# Reading a minibinder interface on a Lactiplantibacillus HxlR-type protein

The starting design is a 93-residue minibinder that lays its sheet, loops and second helix against an HTH hxlR-type domain-containing protein from Lactiplantibacillus.

Target sequence: MRDYSFKCEQTCPITGVTRLLSGKWNAVLIYNLFQHEVCRFSDFSNNFDNLSPRMLALKLAELEQAGLIVKKVYPVMPPKTEYRLTAYGQTLRPVIDAMVAWSEADNARQAANQGA

Starting binder: MKDELIEKLTEEEIKELAKKIGKIIKKKYPDIKHDVYVEKDDDNLDIVIKFEDGVGILSGEPDGDTQKLKLFETDNEFVKKIIAGIVLEALNQ

Here is the predicted structure of the unmutated complex.
């Protein structure tokens, strides 16, 4: 009988990146920071209709706490807050690029299945 | 009893407060693009104050058939003070 139990604890090679990119939104937010270098809060909220302002603020705080992004808060009205990747956050580029490449190939596969 | 700005409001009163806040912002900052609206977040009714490059929230917490409205939350302390004053003005109209 084969043992199908598998434990992937703190020493598992994938755990570091899956912890940082957990949840629906973390990879998407980081992807947009690669595409735009600097983003404002509205850049995210205007483009993600199913991401509430409360959830967006929480996710950005999580990324900041992880050291992946920094924010610059300007003491002005209207509010201006800019987000960018840290040097540490920039090291995720190969990971994000691989996720994009896979998704684009999968989209092409699904379009071919729709009967062109 | 409490150290924060808290007001118990019905859903109708929360919608009216959002309108008053929007009118005051338009009067004080006529050239600033903004939107003030009510959003349901689970069982809570929140007032969202959205600017082009920032947002803040007055969170509502259910308390019977009303919502207990909490202080304006945003990560910009300069804007937080300005909007807190506007909210107090709107509550007093």

The binder's Tyr29, Ile32, Phe51, Phe78, Val79 and Ile82 gather around a proline-rich target loop running from Pro75 to Pro79. On the binder's sheet, Val48 and Val55 rest on target Pro53 and Phe41, while Asp41 and Asp46 form salt bridges with target Arg54. Binder Asp53 reaches target Arg40 and Ser42.

Nothing here is measured: the structures are predictions, and each effect on binding is a computed judgment of the modelled interface. Every mutant is built on and compared with the baseline, the best design up to that point.

## Around the target's proline-rich loop

F51L leaves predicted affinity about where it is, so the starting design stays the baseline. The binder's Phe51 spans target Met77, Pro78 and Pro79, whereas the smaller leucine reaches only Pro79. Binder Glu52 picks up Pro78, and Asp53 adds contacts with target Lys80 and Thr81, which may make up for the missing ring.

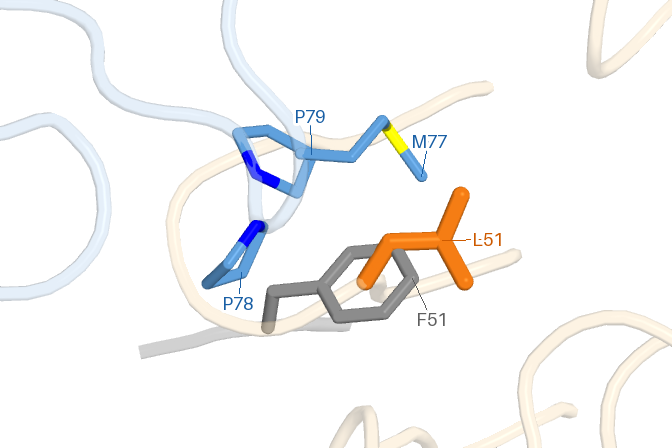
F51L beside target Met77, Pro78 and Pro79, with the old side chain in gray, the new one in orange and target residues in blue. Throughout, dashed lines are the polar contacts of just the one model drawn; a bond that most other predictions lack is treated as absent in the text.

With F78L, the modelled interaction is essentially unchanged and the mutation is set aside. In the binder's second helix, Phe78 lies against target Pro75 and Val76, and leucine keeps only Pro75. Binder Asp41 also loses its salt bridge to target Arg54. Neither that bridge nor the ring's extra reach seems essential.

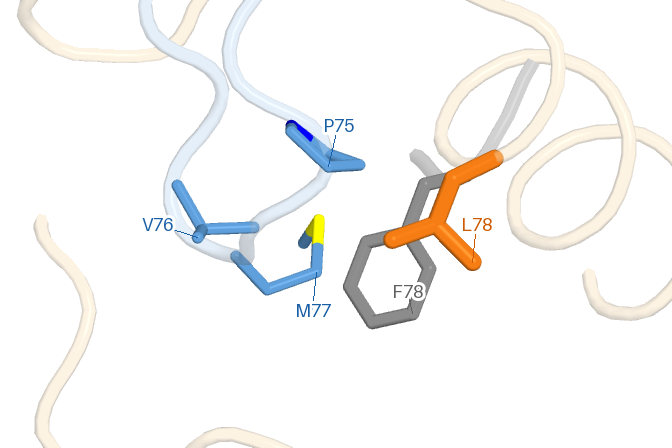
F78L with target Pro75, Val76 and Met77.

G54D makes the modelled interaction stronger and becomes the baseline. The binder's loop residue Gly54 only grazes target Phe41 and Pro79. Aspartate sits against Pro79 and hydrogen-bonds to target Thr81, while neighboring Asp53 settles against target Lys80. The likely benefit is a short polar side chain that reaches a hydrogen-bonding partner glycine leaves unused.

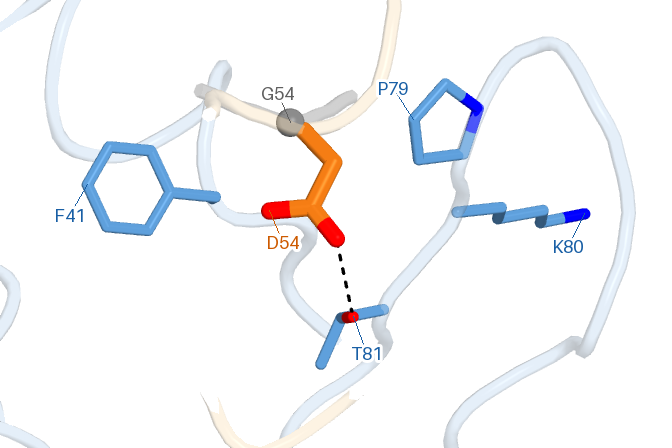
G54D among target Phe41, Pro79, Lys80 and Thr81.

I25L has no appreciable effect on predicted affinity and is not kept. Position 25 is in the binder's first helix, where neither isoleucine nor leucine holds a consistent contact with the target in this design.

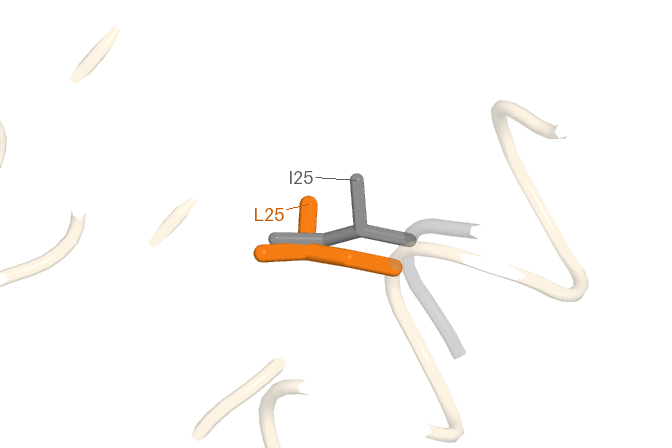
I25L, with no target residue near enough to draw.

## The binder's sheet and the loop between its strands

Predicted affinity holds level with V55Y, and the baseline keeps valine. On the binder's fourth strand, both side chains lean on target Phe41. Binder Asp54 gains a hydrogen bond to the backbone of target Thr81, but the much larger tyrosine finds no new steady partner itself.

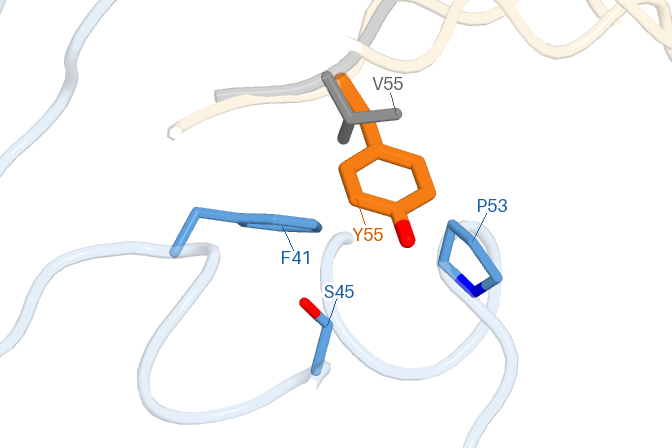
V55Y near target Phe41, Ser45 and Pro53.

K50A is predicted neither to stabilize nor to destabilize the complex, so it is dropped. Lys50, on the binder's third strand, hydrogen-bonds to target Asn46, and alanine rests on target Pro53 instead. Binder Asp53 gains hydrogen bonds to target Ser42 and Thr81, while Asp54 loses one to Thr81 and Phe51 leaves target Pro78. These exchanges appear to cancel.

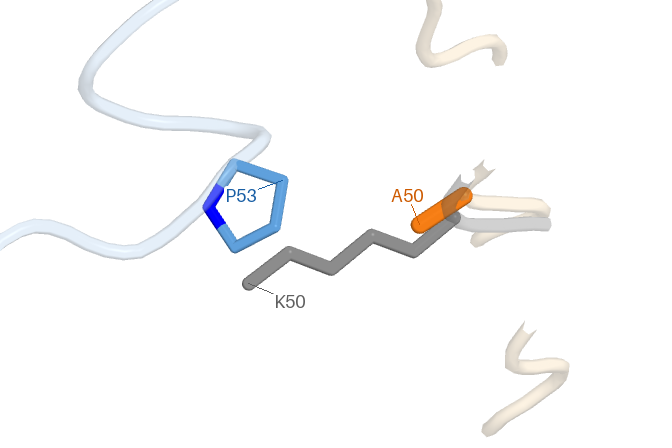
K50A and target Pro53, with the old binder laid onto the new pose.

With G56V, predicted affinity rises sharply, and this mutant takes over as the baseline. Gly56, in the binder's fourth strand, has no stable target contact, and valine only brushes target Pro79. Elsewhere, binder Asn44 meets target Arg54, and the backbone of Asp53 hydrogen-bonds to target Ser42 as its contact with Lys80 lapses.

Valine's own light touch hardly explains so large a gain. Glycine is flexible and a poor strand former, whereas beta-branched valine favors strands, so the mutation may steady the sheet and position the preceding loop.

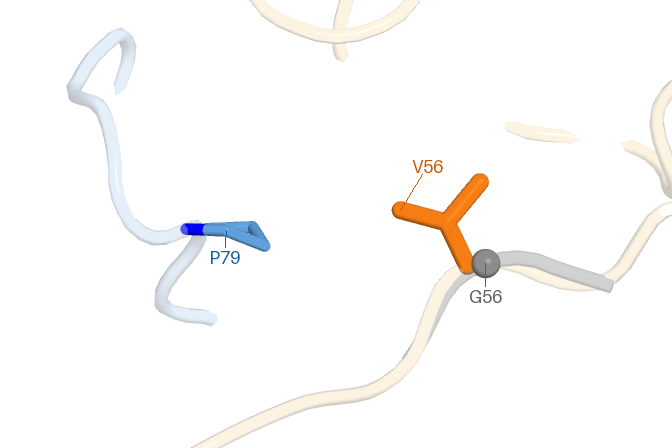
G56V next to target Pro79.

F51Y makes no real difference to the modelled interaction and is left behind. Tyrosine covers the same target residues as phenylalanine: Met77, Pro78 and Pro79. The polar contacts nearby reshuffle. Binder Asp53 adds hydrogen bonds to target Phe41 and Ser42, Lys50 and Glu52 each lose theirs, and Asp54 trades a hydrogen bond to target Thr81 for a salt bridge with Arg40. A new salt bridge is evidently no guarantee of a net gain.

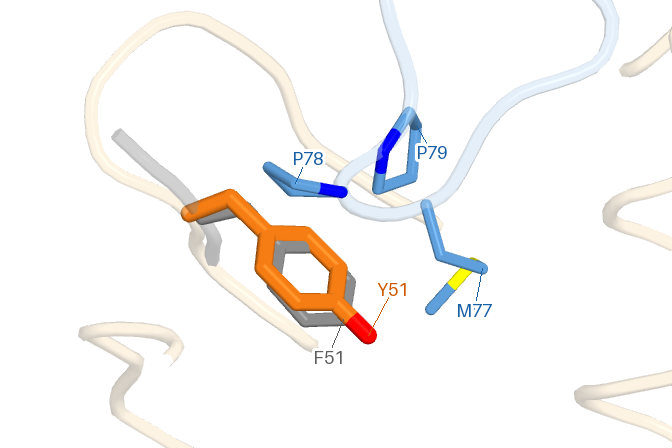
F51Y against target Met77, Pro78 and Pro79.

V48I is also neutral for predicted affinity, and valine stays. Either residue on the binder's third strand sits on target Pro53, and the extra carbon reaches nothing new.

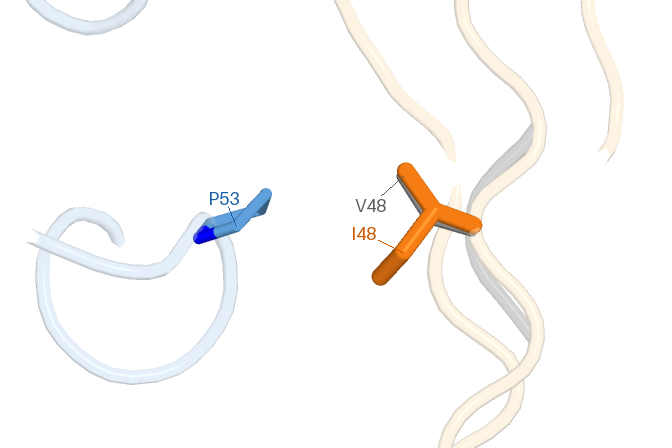
V48I facing target Pro53.

After V55A, the complex is predicted to be about as stable as before, so the baseline stands. Alanine still touches target Phe41, and binder Asp53 and Asp54 both come to rest on target Lys80. Since alanine, valine and tyrosine all fare similarly, size seems to matter little at binder position 55.

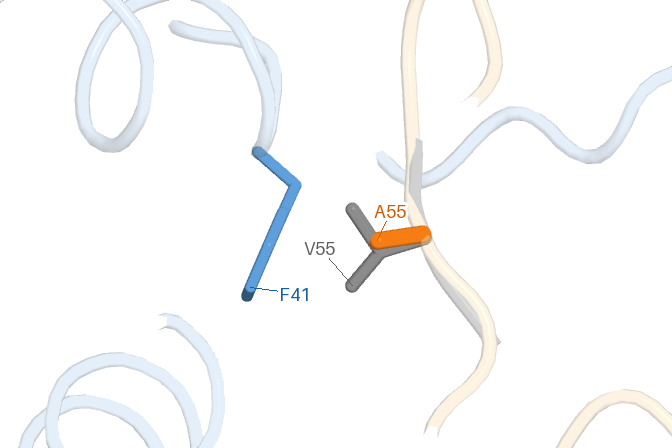
V55A beside target Phe41.

## The proline-rich loop and its flanking strands

Together, I32L, T74P and F78D are predicted to stabilize the complex, and all three enter the baseline. Binder Leu32 covers target Met77 and Pro78 just as isoleucine does. In the loop before the binder's second helix, Thr74 has no lasting contact, but proline lies against target Val73. Asp78 keeps the phenylalanine's contact with target Pro75 and gives up Val76.

Binder Ile25 now reaches target Met77, Asp53 forms a backbone hydrogen bond with target Phe41, and Asp54 gains a salt bridge to target Arg40. In exchange, Asp54 loses a hydrogen bond to target Thr81, Lys50 loses its bond to Asn46, and Phe51 leaves Pro79. Proline may stiffen its loop, and aspartate often suits the start of a helix, but this mutant cannot show which mutation is responsible.

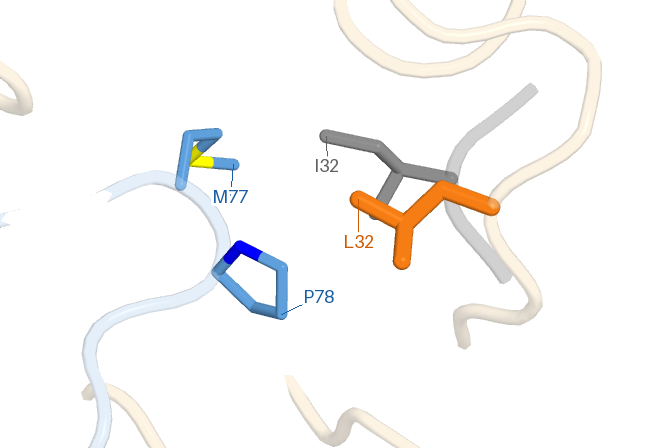
I32L, one of the three mutations, with target Met77 and Pro78.

V56A sends predicted affinity down steeply and is rejected. In the current baseline, binder Val56 sits against target Pro79, and alanine is too short to hold that contact. The Ile25 contact with target Met77, the Asp53 backbone bond to Phe41 and the Asp54 bridge to Arg40 all go too. Binder Asp41, Phe51 and Asp54 regain contacts with target Arg54, Pro79 and Thr81, respectively, without making up the loss. Glycine and alanine both trail valine by a wide margin, which suggests this position needs its bulk, its strand preference or both.

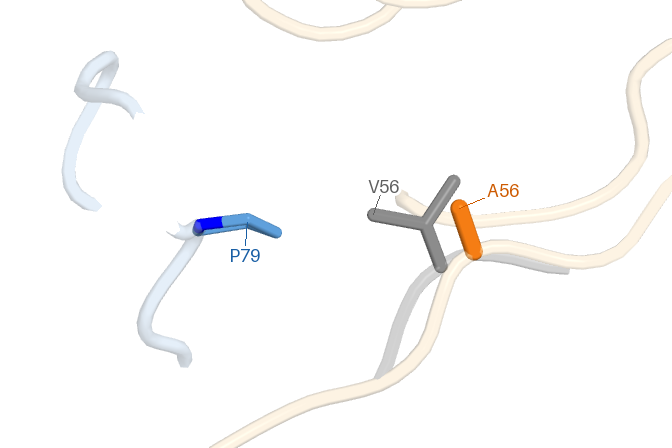
V56A next to target Pro79.

Combining L32I, D54G and E73T makes the modelled interaction much weaker, and none is carried forward. Binder Ile32 keeps leucine's contacts with target Met77 and Pro78. Asp54 has a salt bridge to target Arg40, contacts with Pro79 and Lys80, and a hydrogen bond to the Thr81 backbone, while glycine offers only a backbone hydrogen bond to Pro79. Glu73, on the binder's fifth strand, lies on target Ala57, pairs with Lys71 and hydrogen-bonds to Tyr83. The shorter, uncharged threonine holds none of these.

Other contacts shift around target Arg54, and binder Ile25 leaves target Met77. Removing two well-connected carboxylates is the likeliest cause of the drop. That agrees with the earlier G54D result, although the share due to each mutation is unknown.

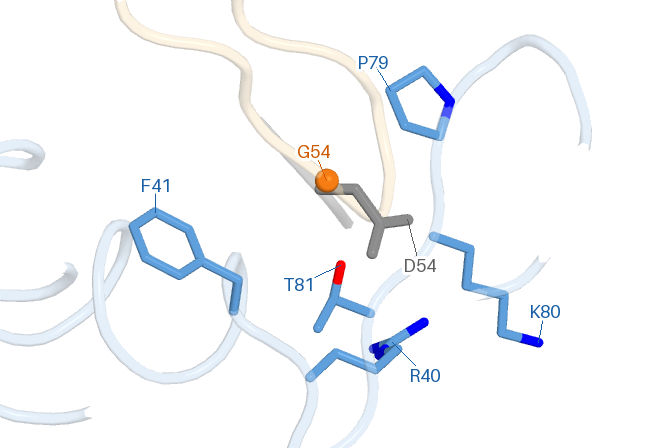
D54G, one of the three mutations, among target Arg40, Phe41, Pro79, Lys80 and Thr81.

## The rim near target Ser52 and Met77

E39D leaves the modelled interaction much the same and is not adopted. On the binder's second strand, glutamate and aspartate both just skim target Ser52 and Pro53, so shortening the side chain alters little.

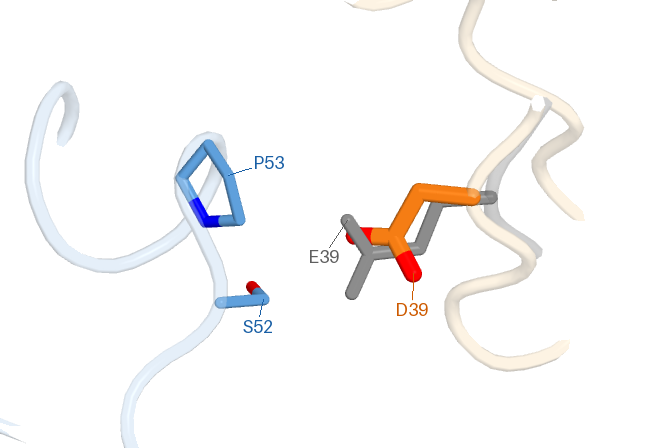
E39D near target Ser52 and Pro53.

On its own, L32I barely moves predicted affinity, and leucine remains. Both isomers cover target Met77 and Pro78, and binder Phe51 regains target Pro79. This suggests position 32 does little to drive either triple mutant, pointing to T74P, F78D or both for the gain, and to D54G, E73T or both for the loss.

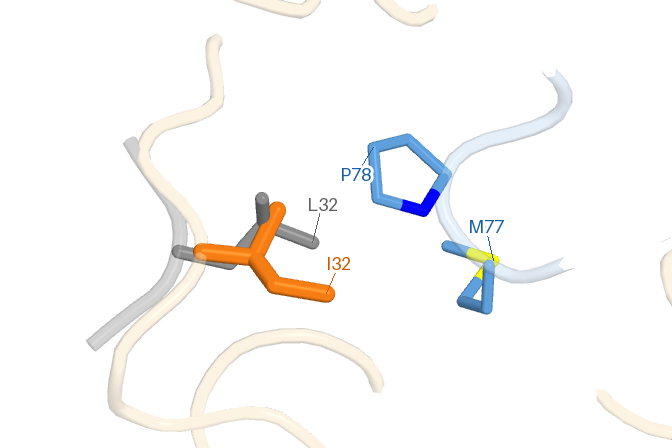
L32I with target Met77 and Pro78.

Applied to the current baseline, I25L yields about the same predicted affinity and is not retained. Binder Ile25 now rests on target Met77, which leucine only grazes. That contact appears to be a minor one.

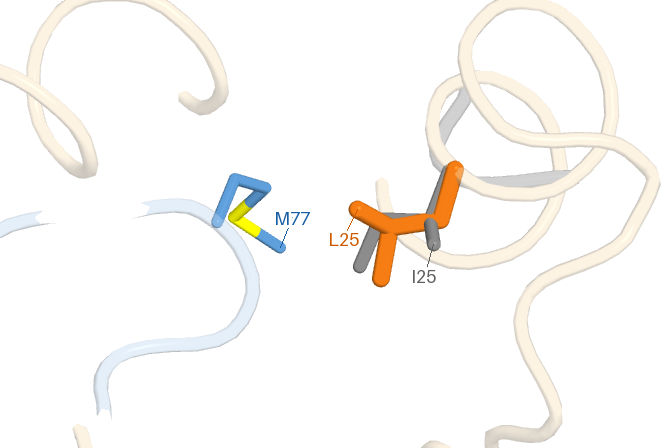
I25L beside target Met77.

## What this target asks of a binder

The best design carries I32L, G54D, G56V, T74P and F78D. Its predicted binding is far stronger than the starting design's, and its interface is modelled with confidence.

Final binder: MKDELIEKLTEEEIKELAKKIGKIIKKKYPDLKHDVYVEKDDDNLDIVIKFEDDVVILSGEPDGDTQKLKLFEPDNEDVKKIIAGIVLEALNQ

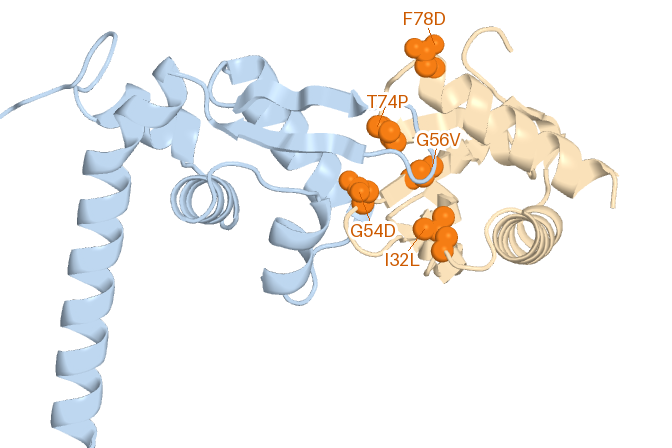
The whole final complex, with the target in pale blue, the binder in pale orange and side chains that differ from the start as orange spheres.

The predictions most clearly favor valine at binder position 56, in the strand beside target Pro79, and aspartate at 54, within reach of target Arg40, Lys80 and Thr81. They also support keeping Glu73 opposite target Lys71 and Tyr83, and Pro74 with Asp78 by target Val73 and Pro75, though these are tested only in combination.

In the model, target Met77 and Pro78 sit against hydrophobic side chains, with binder positions 25, 32 and 51 tolerating similar replacements. Binder Asp41, Asn44, Asp46 and Ser59 surround target Arg54, and the Asp53 backbone pairs with target Phe41 and Ser42, but no mutant tests those residues directly.

Extra bulk at binder 48 or 55 brings no predicted benefit. What the predictions warn against is glycine or alanine at 56, glycine at 54, and removing the acidic side chains at 54 and 73 together.